Student: Which surface does this nanobody cover on its target, a fatty acid-binding protein from the mite Tyrophagus putrescentiae?

Target: MVQLNGSYKLEKSDNFDAFLKELGVNFVTRNLAKSASPTVEVIVDGDSYTIKTSSTLKNSEIKFKLGEEFEEDRADGKKVQTSVTKEGDNKLVQVQKGDKPVTIVREFSEEGLTVTATVNGVTSVRFYKRQ

Starting nanobody: QVQLQESGGGLVQAGDSLRLSCTTSGSILRNYLMGWFRQAPGEEREFGASINPDGGLLYADSVKGRFTISRDNAKNTVYLQMNSLKAEDTAVYYCAALKELFGSDSDDDVYWGQGTQVTVSS

In silico complex, binder last:
Amino acid sequence: MVQLNGSYKLEKSDNFDAFLKELGVNFVTRNLAKSASPTVEVIVDGDSYTIKTSSTLKNSEIKFKLGEEFEEDRADGKKVQTSVTKEGDNKLVQVQKGDKPVTIVREFSEEGLTVTATVNGVTSVRFYKRQ
Amino acid sequence: QVQLQESGGGLVQAGDSLRLSCTTSGSILRNYLMGWFRQAPGEEREFGASINPDGGLLYADSVKGRFTISRDNAKNTVYLQMNSLKAEDTAVYYCAALKELFGSDSDDDVYWGQGTQVTVSS
């Protein structure tokens, strides 16, 4: 069983600028995001999850129970209805609804956390190393 | 209306230092992310350095360790101290102010200055 709890530091990023552009994030924010190296903290308590993202650019946090919809502030400045389900023992699948649906797959391993995000067929893959 | 004016550009030799200034209209530094971007001929504008309203700093890898962004809220001014300049630093440098960091792709949330030329001869 893979431990989900932990702190994960961004190590590799592929196609994130294109993903943000497709999502509608402004030029300045996208360029700052290229230089940011965020840390993700995951806290699991039964069905209750907290995922915190921190960087010099911005700190954010989502709290949810598996399968229950919640409102999320998204990088494009919109509030979206979101749900997260768990697949197997190591994968969280987050779906953000609305005009531009986004799917975010978080896959945990002993090495770290791989985050695959897709909007309108544009996919970003980011790897965070377990600290 | 937010207005930004850069100054301090010029022609210098490799290895020299130069300090750019960006004077802002009104007291926006407490509420806006302030940044320096640069654009070499034929290239896309690229991020250099930024300072958040709370003082958080961010630098592009290409300038980290050589450039320092700072601000003086009383003077409504943001500075870029550029040390150990290289020919590759030759560009027009733009000051930017961003009201909402994670806003939509609307250009109404980003303000740009007119730019100041920095030329580094080898």

Tutor: It covers a helical patch bearing the target's F27, V28, L32 and S35, plus nearby loops around N26, T56 and D76. Numbering runs sequentially along each chain, without an antibody scheme. All structures and outcomes here are computed predictions, plausible but unmeasured.

Student: With the start as our reference, what does L57W+L101Y do? Binder L57 in CDR2 grazes target T56. L101 in CDR3 rests against the target's own L57, and its backbone hydrogen-bonds to T29.

Tutor: The variant ranks worse. W57 gains a backbone hydrogen bond to T56, but Y101 loses target L57, and binder F102 leaves A75. The bulkier tyrosine may displace CDR3, though either swap could be responsible.

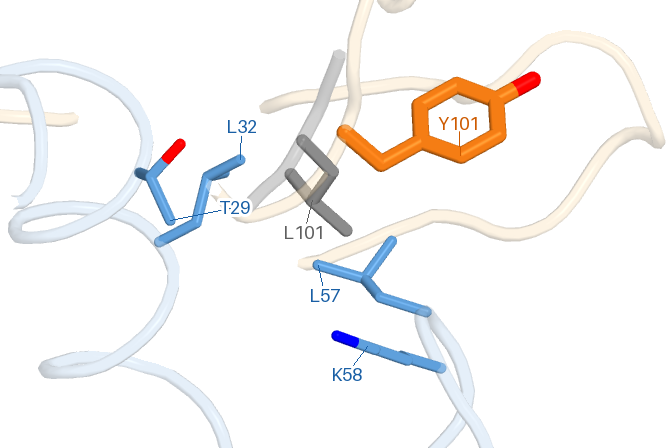
L101Y near target T29, L32, L57 and K58, with the old side chain gray, the new one orange and target residues blue. Throughout, dashed lines are the polar contacts of just the one model drawn; some don't hold up in repeat predictions, and the text doesn't count them.

Student: And L57H+Y59W? These CDR2 residues only brush target T56 and S35, respectively.

Tutor: That is a poorer predicted binder. The new rings make the same faint contacts, leaving the drop unexplained.

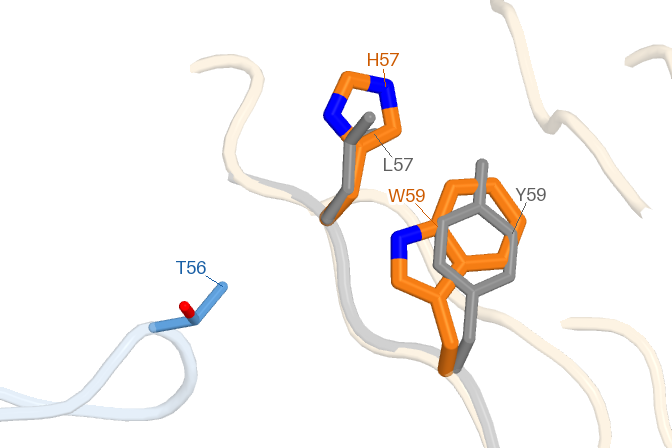
Y59W and L57H beside target T56.

Student: What about L57Q+L58P+L98P? Binder L57 skims target T56, L58 lies against L32 and S35, and L98 in CDR3 meets V28.

Tutor: It is far less likely to bind, by the model, and has no reliable placement. Proline restricts the backbone and lacks an amide hydrogen, so it may distort both loops.

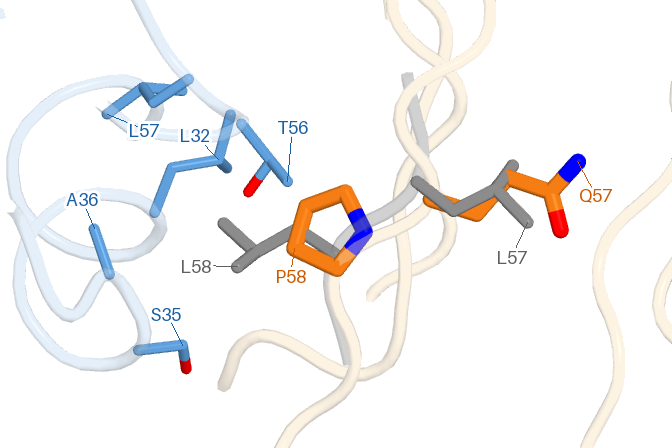
L58P and L57Q laid onto the reference pose, near target L32, S35, A36, T56 and L57.

Student: Suppose we take L98G+F102M. L98 covers target V28, while the F102 ring nestles among T29, L57, K58 and A75.

Tutor: This is predicted to bind worse. G98 has no lasting contact. M102 keeps T29 and A75 and adds a backbone hydrogen bond with G77, but loses target L57 and K58. Reduced hydrophobic coverage is the likely cost.

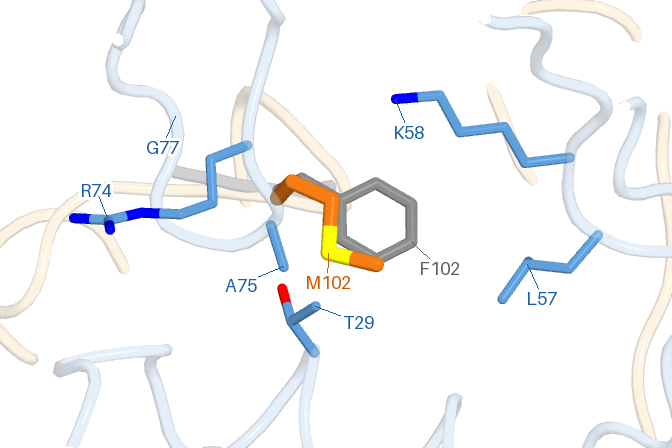
F102M among target T29, L57, K58, R74, A75 and G77.

Student: How does L101R+S104V+V110P fare in CDR3? L101 contacts target T29 and L57, S104 pairs backbones with D76, and V110 sits against N26 and V28.

Tutor: It ranks far worse, and the model cannot settle on a pose. A charge in a greasy spot or a proline in the loop could each be disruptive.

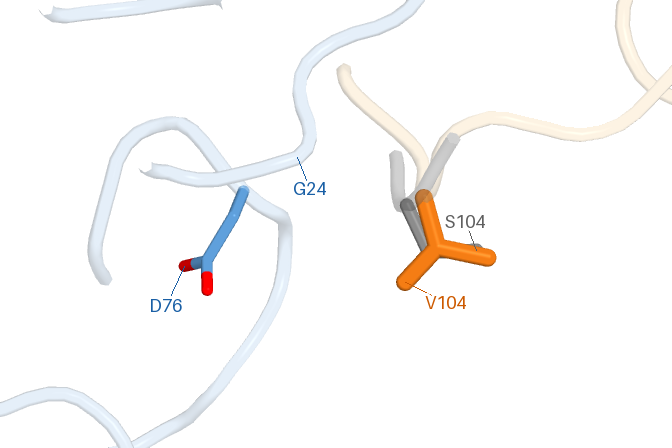
S104V near target G24 and D76.

Student: Consider N31I+G103T+D107G. Binder N31 in CDR1 and D107 in CDR3 make no lasting contact, and G103 hovers by the target loops around N26 and D76.

Tutor: This variant is a better predicted binder and becomes the reference. T103 hydrogen-bonds to target N26 through backbone and side chain, and binder L58 reaches target L57. Anchoring CDR3 may help, but I31 and G107, though still without steady contacts, could contribute through loop shape.

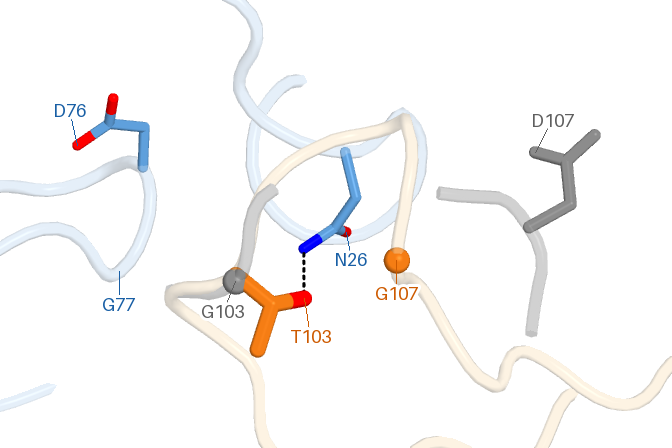
G103T and D107G, with target N26, D76 and G77.

Student: From there, what of L57I+L101Y? Binder L57 is barely in reach of target T56, and L101 leans on target T29 and L57.

Tutor: The model finds it less likely to bind. I57 changes little, but Y101 has no steady contact, L98 loses V28, and F102 loses A75 and a backbone bond with G77. Again, tyrosine seems to unsettle CDR3.

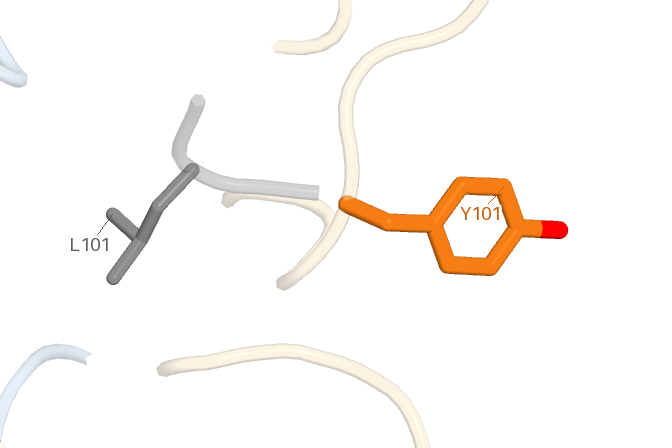
L101Y, with the old binder laid onto the new pose and no target residue close enough to draw.

Student: What does E100K do alone? This CDR3 glutamate just grazes target N26.

Tutor: The ranking is essentially unchanged, so the reference stays. K100 finds no stable partner, although binder D105 now touches N26. Charge here seems to matter little in this setting.

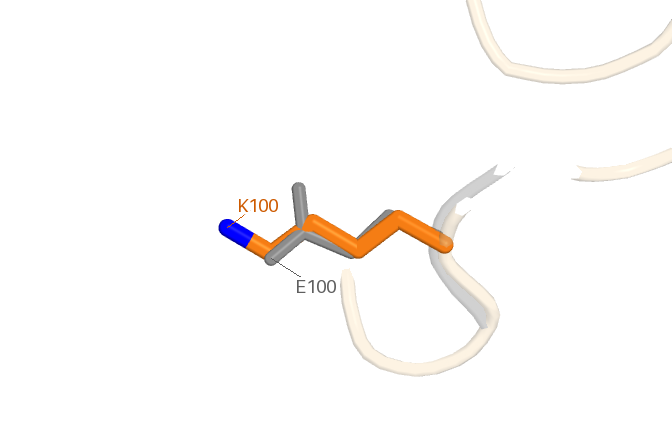
E100K, with no target residue near enough to show.

Student: Take L58I+S104R+D105G. Binder L58 spans target L32, S35 and L57, while S104 and D105 pair backbones with D76 and G24, respectively.

Tutor: Predicted binding is worse. I58 trades L32 for T56, R104 and G105 lose their hold, and the backbone bonds from F102 and T103 disappear. CDR3 probably loosens, although the lost L32 contact may also count.

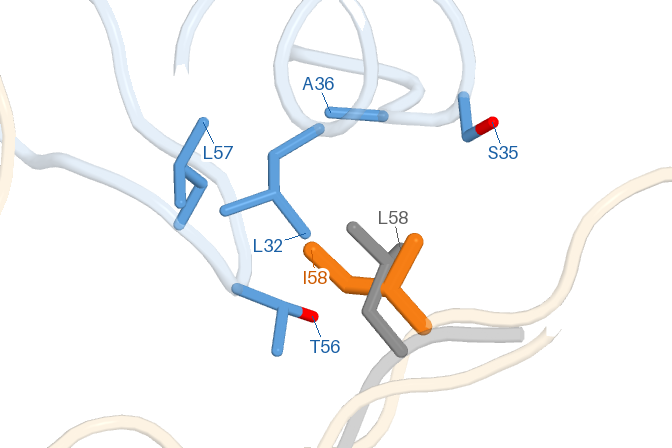
L58I beside target L32, S35, A36, T56 and L57.

Student: And L98I+T103A? L98 rests on target V28, and T103 makes those hydrogen bonds to N26.

Tutor: It ranks better and takes over as the reference. I98 keeps V28, while A103 gives up the bonds and only brushes N26, D76 and G77. So threonine's hydroxyl is dispensable. The contacts don't explain the gain, and neither swap can claim it alone.

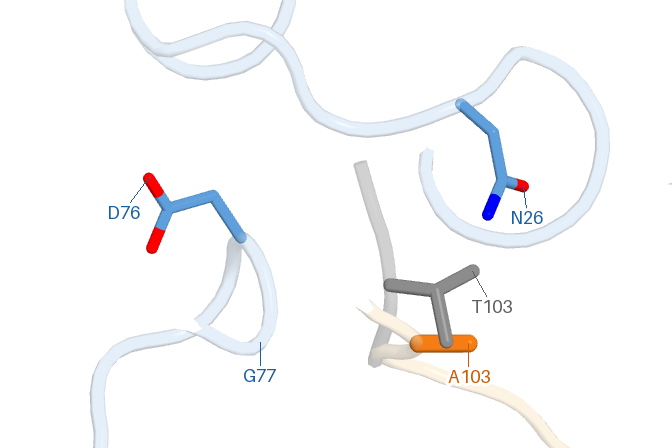
T103A near target N26, D76 and G77.

Student: What happens with V110R, where valine sits against target V28?

Tutor: It makes a poorer predicted binder. R110 hydrogen-bonds to N26 and T29 but abandons V28, and the backbone bond to T29 passes from F102 to L101. The polar bonds apparently don't repay the lost hydrophobic contact.

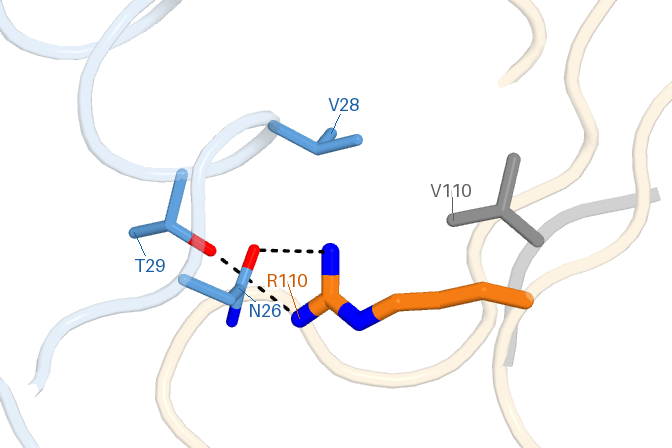
V110R with target N26, V28 and T29.

Student: How about N52T? This CDR2 asparagine hydrogen-bonds to the backbone of target T56.

Tutor: The variant is predicted to bind worse. T52 makes only glancing contact, probably being too short to reach the backbone as asparagine's amide does.

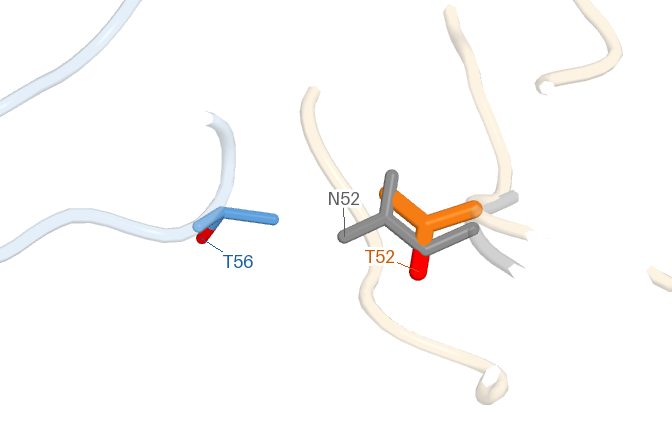
N52T beside target T56.

Student: And Y59F+L101T? Y59 skims target S35, and L101 now lies against T29 and L32.

Tutor: That pair ranks worse. F59 still skims S35, but T101 scarcely reaches its neighbours, and F102 loses its bond to T29. Threonine is probably too small and polar to replace leucine.

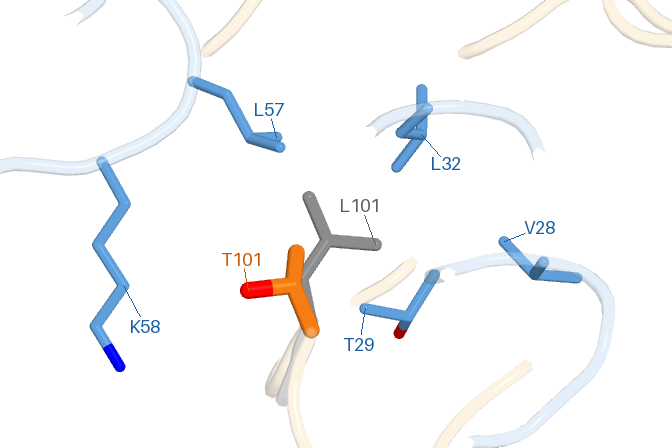
L101T among target V28, T29, L32, L57 and K58.

Student: What comes of L57Y+Y59D+S104R? Binder L57 and Y59 lightly touch target T56 and S35, and S104 rests on G77.

Tutor: By the model, binding is far less likely. Y57 and D59 remain peripheral, R104 ends up by target K78 and K79, and L101 loses T29. Repulsion between arginine and those lysines is plausible, though not isolated.

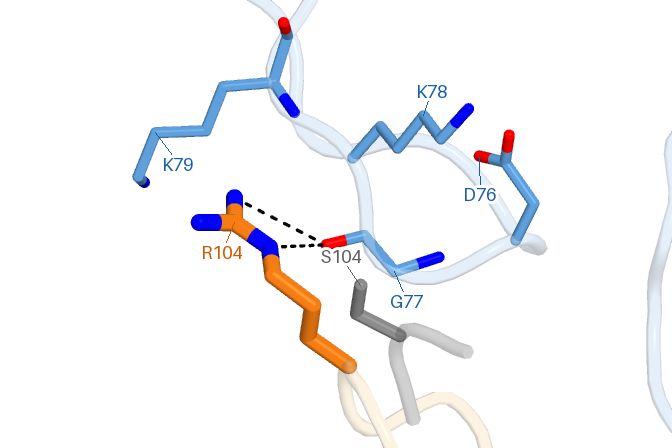
S104R near target D76, G77, K78 and K79.

Student: What about L58I+Y59T? Binder L58 contacts target L32, S35 and L57, with Y59 at the edge of S35.

Tutor: It is a poorer predicted binder. T59 stays marginal, I58 again exchanges L32 for T56, and framework F37 also loses L32. Isoleucine's earlier branching may leave that target leucine less covered.

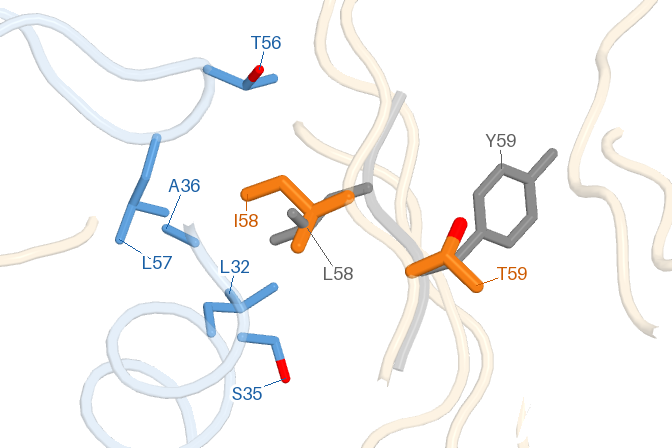
L58I and Y59T, with target L32, S35, A36, T56 and L57.

Student: Then L29F+N52T? Binder L29 in CDR1 has no regular contact, while N52 bonds to the target's T56 backbone.

Tutor: This ranks worse. F29 gains no contact and T52 again loses the bond, which likely accounts for the decline.

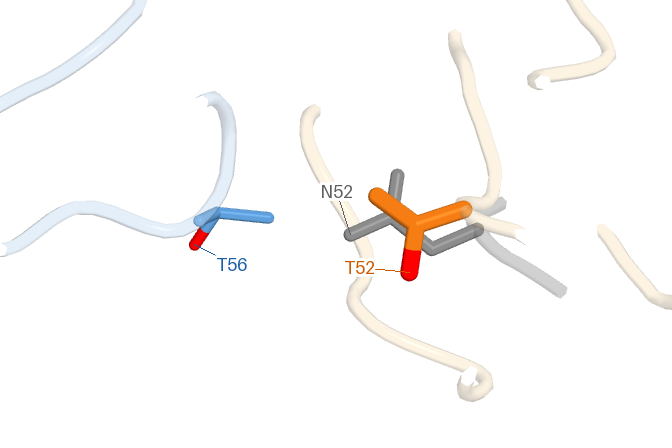
N52T next to target T56.

Student: And E100K on the present reference, where E100 has no steady partner?

Tutor: Here it is predicted to bind better, and is kept. K100 hydrogen-bonds to target N26 through its backbone, while L101 lets go of L32. Since that bond needs no lysine side chain, the benefit may come from loop positioning. The same swap was neutral before L98I+T103A, so context appears to matter.

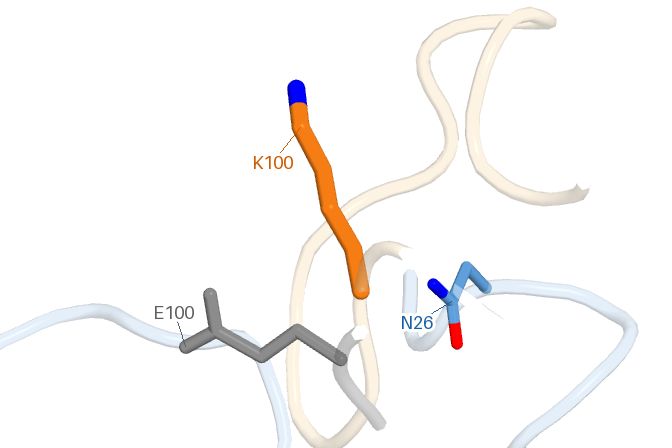
E100K beside target N26.

Student: Which design is best overall?

Tutor: That one, which ranks far better than the start and has a confidently predicted interface. It carries N31I+L98I+E100K+G103A+D107G.

Final nanobody: QVQLQESGGGLVQAGDSLRLSCTTSGSILRIYLMGWFRQAPGEEREFGASINPDGGLLYADSVKGRFTISRDNAKNTVYLQMNSLKAEDTAVYYCAAIKKLFASDSGDDVYWGQGTQVTVSS

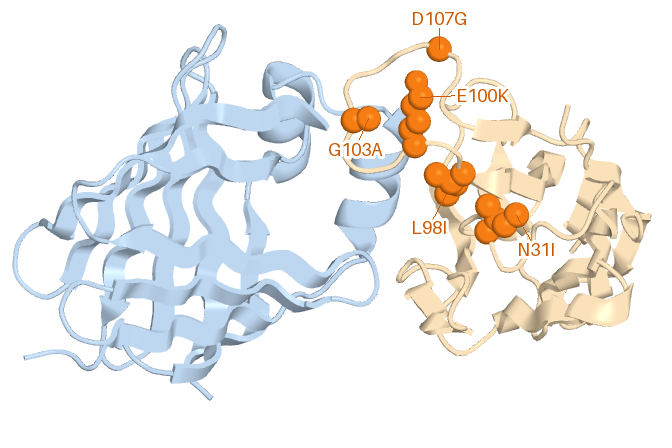
The whole final complex, with the target pale blue, the binder pale orange and side chains that differ from the start as orange spheres.

Student: So what does this target want from a binder?

Tutor: The predictions favor hydrophobic cover for its helix. Binder L33, F37, F47 and L58 surround target L32, while the aliphatic I98, L101 and V110 cover V28. The aromatic F102 lies among target T29, L57, K58 and A75.

Around that core, they favor well-placed polar contacts. Binder N52 reaches the T56 backbone, the backbones of K100 and A103 bond to N26, and the small S104 bonds to D76. D109 also meets N26, and the acidic D105 forms a salt bridge with target R30.

They disfavor threonine at binder position 52 and arginine at 110. With less certainty, because those swaps come in combinations, they also advise against prolines in the contacting loops, isoleucine at 58, replacing L101 or F102, and arginine at 104.